The target was a DUF2564 domain-containing protein from Bacillaceae, with this sequence: MSNFNNFEDVEMKVKAAQRLVGYATMSMDKQQLTDASTAISQAREQLEKMKGLATDLDDEFLMKQEEDLTQVEHQLREAQI

The starting binder was an antibody Fv: VH: QVQLQESGPGLVKPSETLSLTCTVSGFSVGDYELHWVRQAPGKGLEWLGVIYPSGYTIYNTPFTSRLTISVDTSKNQFSLKLSSVTAADTAVYYCARVGSAALAHWGQGTLVTVSS VL: EIVLTQSPDFQSVTPKEKVTITCRASQSIGTDLHWYQQKPDQSPKLLIKHASTLQSGIPSRFSGSGSGTDFTLTINSLEAEDAATYYCQQDHGPPDTFGQGTKLEIK

Structure prediction before any mutation:
């Protein structure tokens, strides 16, 4: 995929993590919580990859993705206490 | 050059299972959220469900007992099965892929008629 | 379930005039609201994502605005090819939902 498609992939995966964490924390179903955790891990992996490839022009985009992903990582951790 | 194309029988008898396949190109089916949406003749769009790269699925509430979405990565296809159909299931069925968010890529749609 | 209500259901419009279509969500969805155009016998086409981001290849006469519960699609100078049905859609929380559609016709 091109670098443009890889940034779309980061946004897609962060969005999926947000949706799955929201869904799982409403149900507290064990499998849904596991799927949400997997989605977070996949988003984190792609985000860190793109940080390594990024230029200064990408900073605002990547900061937004980092903020969103950090929020759902926290939300899932709190739900499992 | 992202492309999606629906295929399957255009006519299904009541109480049987509607089965459709979406063949994709320009991307790997295992890498993206993949959706099914339908539109009854003269009506609006109705979201059916999504399958995630993990294999996890979410179905719209009226369909949770009848709908199965699955992926075949070896054929680069994903499919829809809707069991126990009635005339109310007559619609154009679309497969779709997200861009980064929103459904940026759609198939051409295929009409499925449920009739005796 | 998040319900999206569009207004109007139907509008007959003179070319070159400004058209405004609204979409109201039953609860706050931030900017997770997207607009599609569908012409007869065609698949829906994404026009605008995240309330206001115009998709590549879409004419600049289209614009979107709003956040929370109230969203607007604007066509700033209507062209004949804009005759279509327009749908809003949210992906804030499952299940995804569409508005009921707004049909635009040319006078």
């Amino acid at each position: 995929m091109s670098n443009f498609n890889n940034f779309e992939d980061v946004e897609m995966k962060v969005k999926a993590a947000q949706r799955l964490v929201g869904y799982a924390t409403m149900s507290m179903d064990k499998q849904q919580l596991t799927d949400a955790s997997t989605a977070i891990s996949q988003a984190r992996e792609q985000l860190e990859k793109m940080k390594g490839l990024a230029t200064d022009l990408d900073d605002e985009f990547l900061m937004k993705q980092e903020e969103d992903l950090t929020q759902v990582e926290h939300q899932l951790r709190e739900a499992q206490i | 050059q992202v492309q999606l194309q629906e295929s399957g029988p255009g006519l299904v008898k009541p109480s049987e299972t509607l089965s459709l396949t979406c063949t994709v190109s320009g991307f790997s089916v295992g890498d993206y959220e993949l959706h099914w949406v339908r539109q009854a003749p003269g009506k609006g769009l109705e979201w059916l469900g999504v399958i995630y790269p993990s294999g996890y699925t979410i179905y719209n509430t009226p369909f949770t007992s009848r709908l199965t979405i699955s992926v075949d990565t070896s054929k680069n296809q994903f499919s829809l099965k809707l069991s126990s159909v009635t005339a109310a299931d007559t619609a154009v069925y679309y497969c779709a892929r997200v861009g980064s968010a929103a459904l940026a890529h759609w198939g051409q749609g295929t009409l499925v008629t449920v009739s005796s | 379930e998040i319900v999206l209500t569009q207004s109007p259901d139907f509008q007959s419009v003179t070319p070159k005039e400004k058209v405004t279509i609204t979409c109201r969500a039953s609860q706050s969805i931030g900017t997770d609201l997207h607009w599609y155009q569908q012409k007869p016998d065609q698949s829906p086409k994404l026009l605008i994502k995240h309330a206001s981001t115009l998709q590549s290849g879409i004419p600049s006469r289209f614009s979107g605005s709003g956040s929370g519960t109230d969203f607007t699609l604007t066509i700033n100078s209507l062209e004949a090819e804009d005759a279509a049905t327009y749908y809003c859609q949210q992906d804030h929380g499952p299940p995804d939902t569409f508005g009921q559609g707004t049909k635009l016709e040319i006078k």

The site lay mostly on helices, where the target's charged E8, E11, K15, R19 and D35 mixed with the more hydrophobic M12, A16, L20, Y23 and M26. A loop supplied target F4. All structures and binding effects described here were predicted by computation, and none was measured. Residues are numbered sequentially along each chain, not by an antibody scheme.

## Variant 1: heavy-chain E33S

Heavy-chain E33S replaced an acid in CDR-H1 with a small, neutral side chain. The starting design could not be placed reliably on the target, so its contacts were unknown. The variant was a poorer predicted binder. It had no dependable pose either, leaving only the suggestion that glutamate's charge or reach mattered.

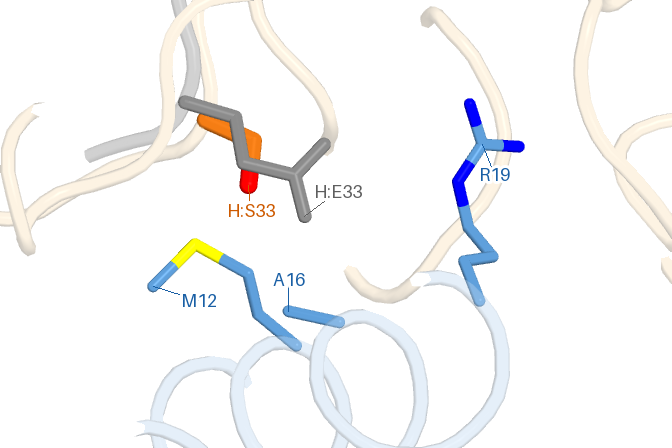
Heavy-chain E33S near target M12, A16 and R19, with the old side chain in gray, the new one in orange and target residues in blue. The close-ups each come from a single predicted structure, whose polar contacts are dashed; the discussion ignores those that don't recur across predictions.

## Variant 2: heavy-chain S100Y + light-chain D32Q

Heavy-chain S100Y + light-chain D32Q put an aromatic ring into CDR-H3 and removed a charge from CDR-L1. Together they were expected to hurt. Without a trustworthy pose or separate tests, neither could be singled out.

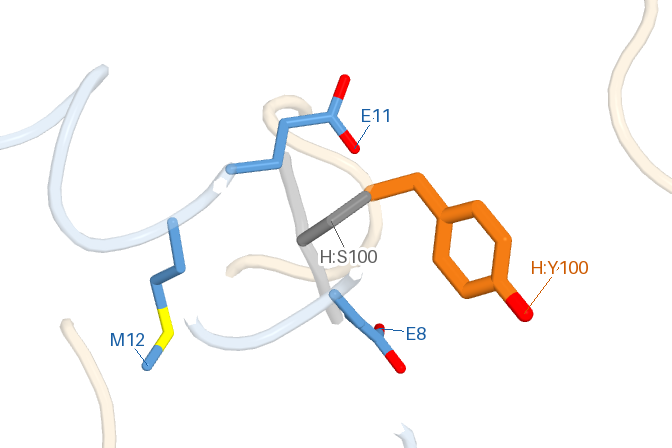
Heavy-chain S100Y beside target E8, E11 and M12.

## Variant 3: light-chain P94A

Light-chain P94A exchanged a rigid CDR-L3 proline for alanine. Predicted binding was about the same. Alanine allows the backbone more freedom, but the antibody's placement remained uncertain.

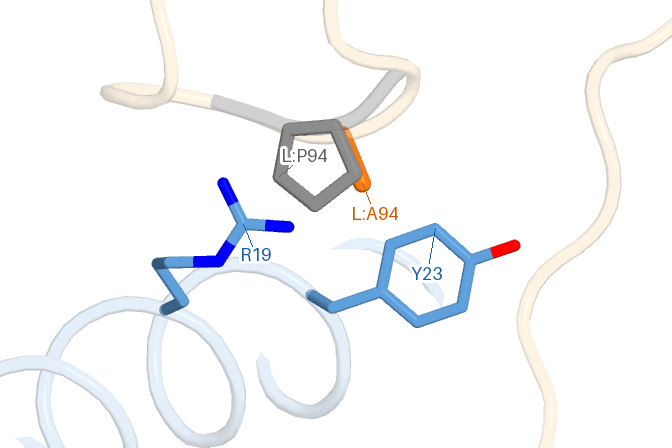
Light-chain P94A with target R19 and Y23.

## Variant 4: heavy-chain Y52F

In CDR-H2, heavy-chain Y52F removed a hydroxyl and kept the ring. This was expected to make little difference. No contacts could be assigned, though the hydroxyl seemed dispensable in this background.

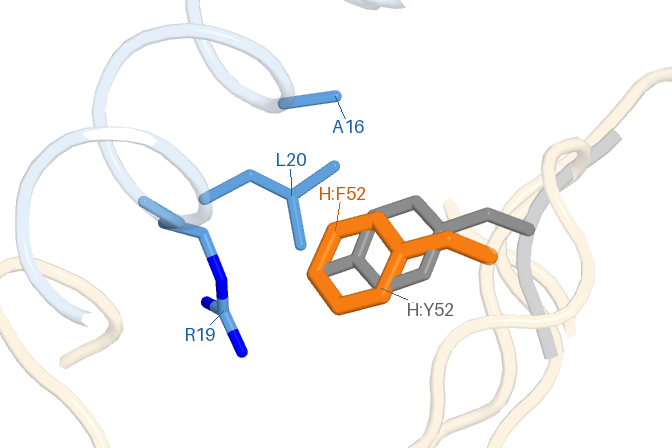
Heavy-chain Y52F near target A16, R19 and L20.

## Variant 5: heavy-chain H35E

Heavy-chain H35E placed an acid at the end of CDR-H1. The variant was expected to be a weaker binder than the start. Its pose was too uncertain to show why.

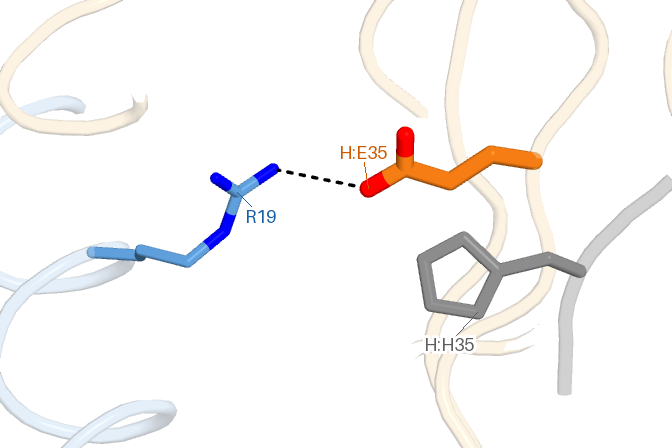
Heavy-chain H35E and target R19.

## Variant 6: heavy-chain S100F + light-chain D91E

Heavy-chain S100F + light-chain D91E added a ring to CDR-H3 and lengthened an acid in CDR-L3. The result was a poorer predicted binder, still without reliable contacts. Both aromatic replacements of heavy-chain S100 had now accompanied a loss, but each came with another mutation, so the ring's role stayed unresolved.

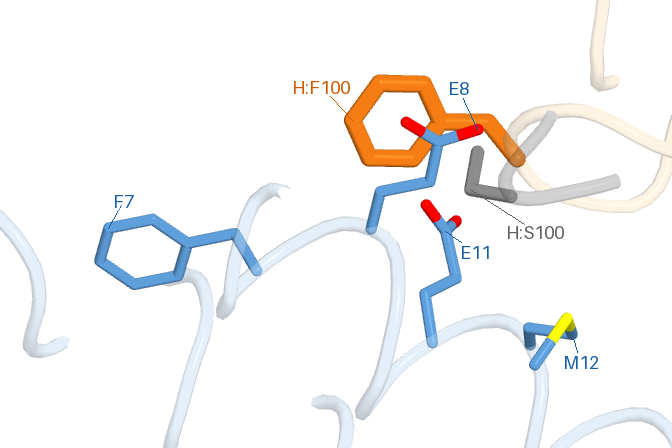
Heavy-chain S100F beside target F7, E8, E11 and M12.

## Variant 7: light-chain P95F

Light-chain P95F replaced the second of two adjacent CDR-L3 prolines, whose contacts were unknown. This variant was a far better predicted binder and became the best design so far.

The antibody now took a well-defined pose, with light-chain F95 against target Y23 and M26. An aromatic ring suits both tyrosine and methionine as neighbours, and covering this hydrophobic patch probably helped anchor the loop. Removing the proline may also have let the backbone adjust.

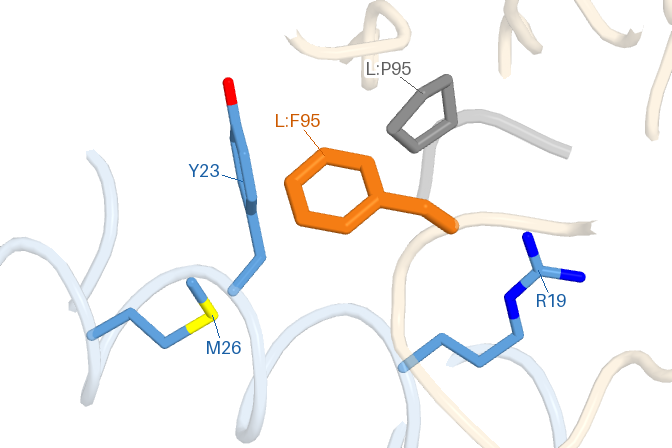
Light-chain P95F with target R19, Y23 and M26.

## Variant 8: light-chain D91F

Light-chain D91F replaced an aspartate that lay against target K15 and held it through a salt bridge and a backbone hydrogen bond. The mutation was expected to hurt.

Phenylalanine kept the packing and the backbone bond but could not pair with the lysine's charge, the likeliest cause of the loss. Elsewhere, heavy-chain S100 left target E8 and E11, while heavy-chain E33 met target M12 and heavy-chain I58 met target R19.

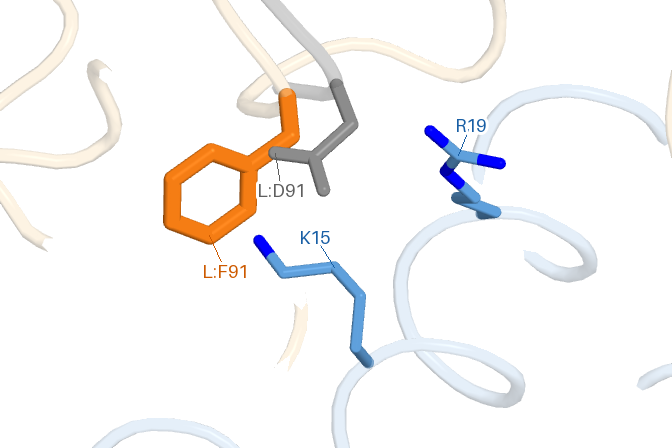
Light-chain D91F near target K15 and R19.

## Variant 9: light-chain D96W

Light-chain D96W put tryptophan in place of the CDR-L3 aspartate that formed a salt bridge with target R19. The variant was expected to be a much weaker binder, and it could no longer be placed with confidence. Lost charge pairing, added bulk or both may have been responsible.

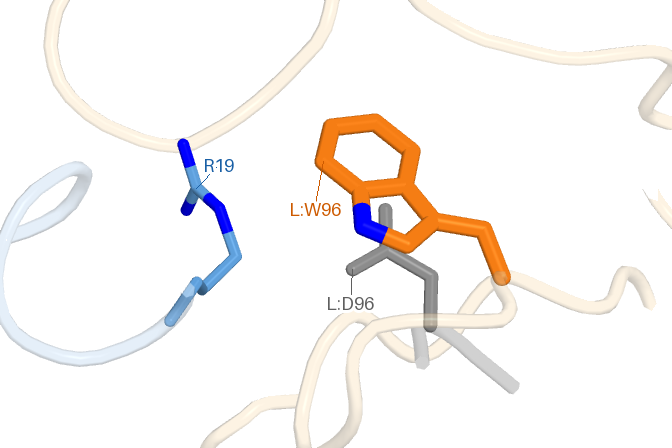
Light-chain D96W and target R19.

## Variant 10: heavy-chain Y52L

Heavy-chain Y52L changed the tyrosine that rested on target A16 and L20. It was expected to help greatly, and it joined light-chain P95F in the best design so far.

Leucine retained the contact with target L20. Heavy-chain E33 and I58 both gained packing against target R19, while the isoleucine left target L20 and heavy-chain V98 left target M12. A smaller hydrophobic side chain may have let the heavy chain settle better around the arginine. That would fit the neutral result for phenylalanine, which kept the ring, although it was tested in the starting background.

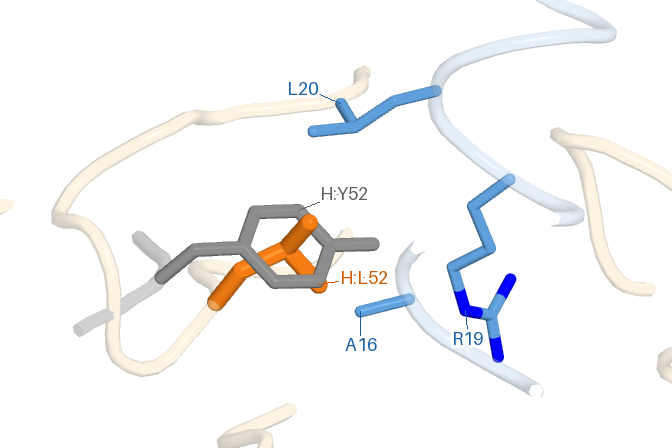
Heavy-chain Y52L beside target A16, R19 and L20.

## Variant 11: heavy-chain A101L + light-chain D32P

Heavy-chain A101L + light-chain D32P altered CDR-H3 and CDR-L1. The alanine had touched target E11, and the aspartate had formed a salt bridge with target K64 while lying near the like-charged target D68. The pair gave a better predicted binder, and both mutations were carried forward.

Heavy-chain L101 reached target K15 as well as E11, whereas light-chain P32 made no lasting contact. Heavy-chain Y32 shifted from target M12 to E8, and heavy-chain V98 regained target M12. Leucine can lie along the nonpolar stems of charged side chains, and removing the aspartate may have relieved repulsion at the cost of a salt bridge. Neither mutation was tested alone, so the credit could not be divided.

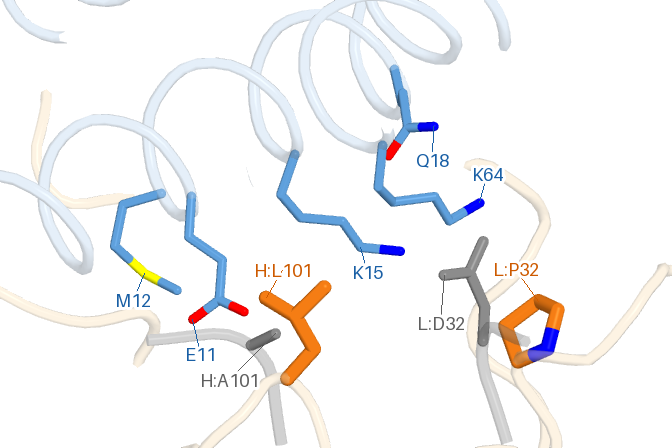
Heavy-chain A101L + light-chain D32P with target E11, M12, K15, Q18 and K64.

## Variant 12: heavy-chain G26S + heavy-chain I58G

Heavy-chain G26S + heavy-chain I58G changed a CDR-H1 glycine with no persistent target contact and a CDR-H2 isoleucine lying against target R19 and Y23. The variant was a poorer predicted binder than the best design so far.

The serine stayed off the target, and the new glycine only grazed target Y23. Heavy-chain Y56 lost target Y23, and heavy-chain P53 and V98 lost target M12. In return, heavy-chain Y32 reached target M12 and light-chain P94 gained a backbone hydrogen bond to target Y23. Losing the isoleucine's packing was a plausible cause, though its effect was not isolated.

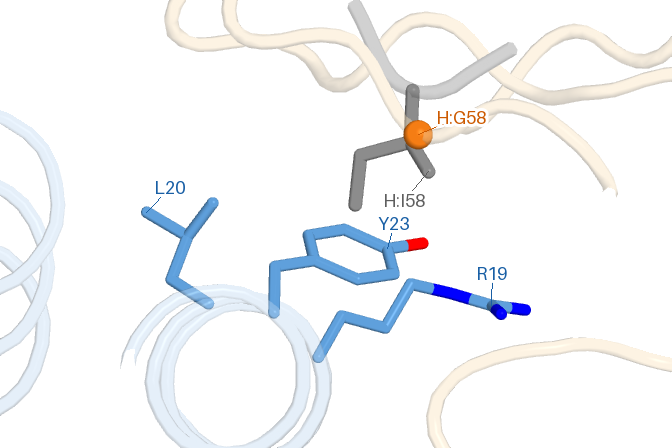
Heavy-chain I58G near target R19, L20 and Y23.

## Variant 13: heavy-chain Y56F + light-chain P94A

Heavy-chain Y56F + light-chain P94A trimmed two interface residues. The CDR-H2 tyrosine had touched target L20, Y23 and D35, hydrogen bonding to the last. The proline had covered target G22, Y23 and M26 and made a backbone hydrogen bond to target R19. Predicted binding hardly changed, and the pair was not kept.

The hydrogen bond to target D35 and the proline's contact with target M26 disappeared, but the rest survived and apparently sufficed.

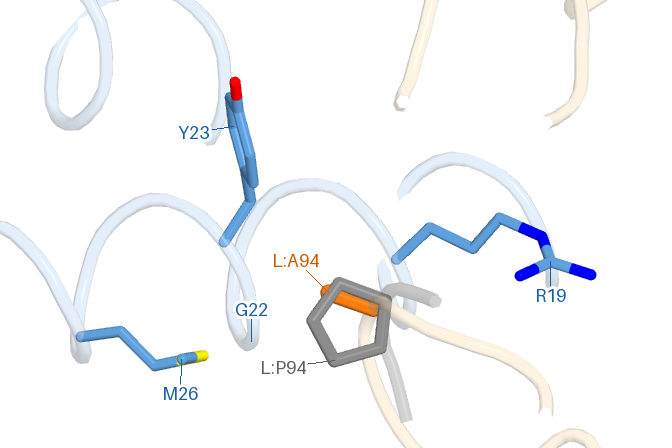
Light-chain P94A beside target R19, G22, Y23 and M26.

## Variant 14: heavy-chain I58W

Heavy-chain I58W enlarged the side chain resting on target R19 and Y23. It was expected to hurt severely, and no reliable pose remained. Tryptophan probably did not fit. Taken with the glycine variant, this suggested a preference for a medium-sized side chain.

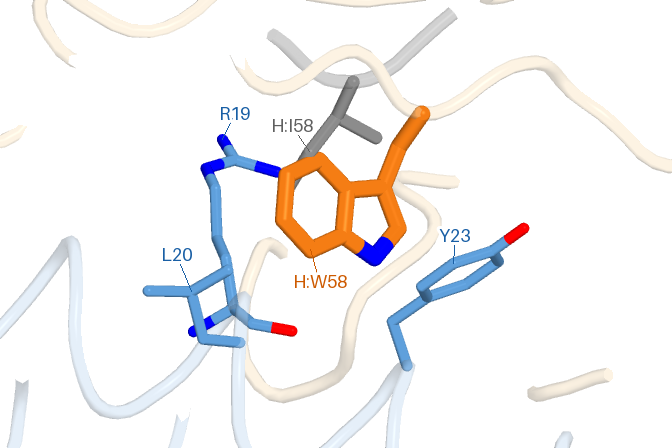
Heavy-chain I58W with target R19, L20 and Y23.

## Variant 15: light-chain F95M

Light-chain F95M exchanged the ring against target Y23 and M26 for a flexible hydrophobic chain. The variant was expected to bind about equally well, and phenylalanine stayed. Methionine touched target Y23 but not M26, suggesting that nonpolar contact with the tyrosine mattered more than aromatic character.

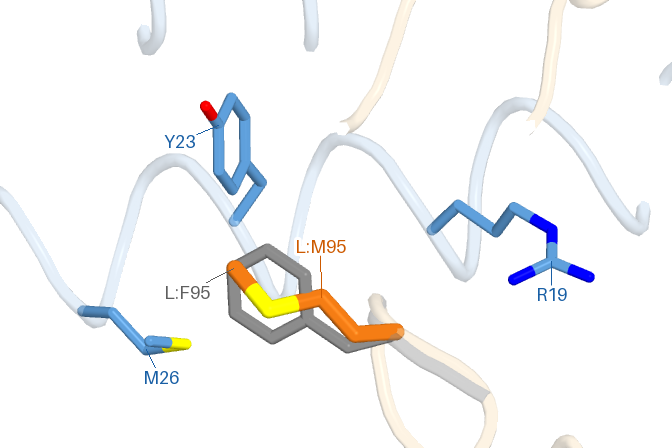
Light-chain F95M near target R19, Y23 and M26.

## Variant 16: light-chain G93S

Light-chain G93S added a small polar side chain where CDR-L3 only brushed target R19. It was expected neither to help nor to hurt, and was not carried forward. Serine's contact was just as marginal, which probably explained the indifference.

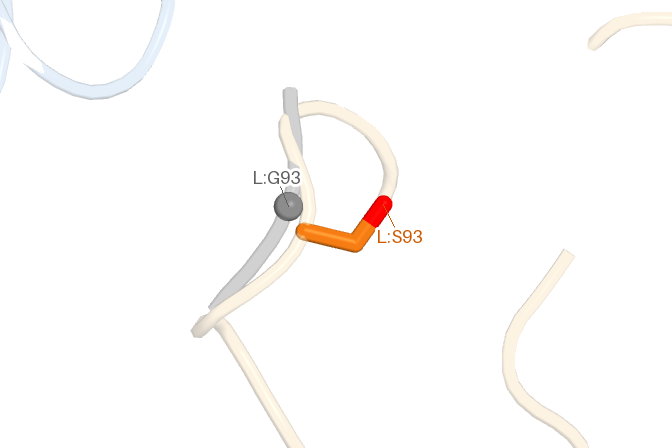
Light-chain G93S, with no target residue close enough to be drawn.

## Variant 17: heavy-chain H35A + heavy-chain L52K

Heavy-chain H35A + heavy-chain L52K replaced a histidine that grazed target R19 and the leucine that now sat against target A16 and L20. This was a far poorer predicted binder, with no dependable pose. Lysine would bring a positive charge to a hydrophobic patch near an arginine, a likely penalty, but losing the histidine could also have contributed.

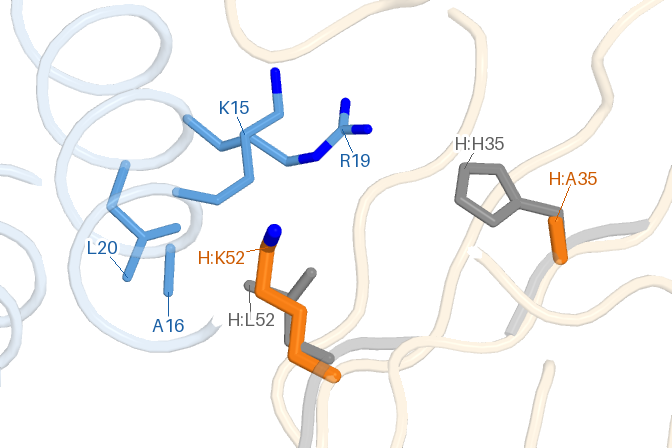
Heavy-chain H35A + heavy-chain L52K laid onto the earlier design's pose, with target K15, A16, R19 and L20.

## The final design and what the target favored

The best design overall was variant 11: VH: QVQLQESGPGLVKPSETLSLTCTVSGFSVGDYELHWVRQAPGKGLEWLGVILPSGYTIYNTPFTSRLTISVDTSKNQFSLKLSSVTAADTAVYYCARVGSLALAHWGQGTLVTVSS VL: EIVLTQSPDFQSVTPKEKVTITCRASQSIGTPLHWYQQKPDQSPKLLIKHASTLQSGIPSRFSGSGSGTDFTLTINSLEAEDAATYYCQQDHGPFDTFGQGTKLEIK

It carried heavy-chain Y52L + A101L and light-chain D32P + P95F. It was a far better predicted binder than the start, with a confidently modelled interface.

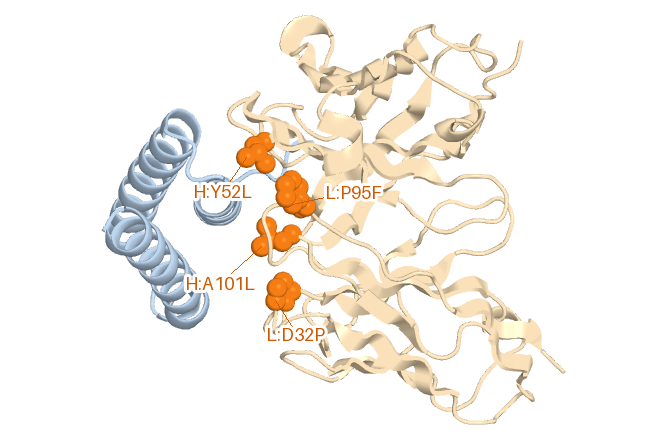
The whole final complex, with the target in pale blue, the binder in pale orange and side chains that differ from the start as orange spheres.

The predictions favored acids facing the target's central basic residues. Light-chain D91 paired with target K15, while light-chain D96 and heavy-chain E33 paired with target R19.

Around those charges, they favored hydrophobic side chains of suitable size: phenylalanine or methionine at light-chain 95 against target Y23, leucine at heavy-chain 52 against target A16 and L20, and isoleucine at heavy-chain 58 against target R19 and Y23. Heavy-chain L101 covered target E11 and K15, though its predicted benefit was seen only together with light-chain P32. Heavy-chain D31, Y32, P53 and V98 extended the modelled interface over target F4, E8 and M12, but were never varied. Heavy-chain Y56 and light-chain G93 and P94 tolerated modest changes.

The predictions argued against removing the acids that faced target K15 and R19, keeping proline at light-chain 95, or putting tryptophan at heavy-chain 58. Less firmly, because the evidence came from paired mutations, they also argued against glycine at heavy-chain 58 and lysine at heavy-chain 52.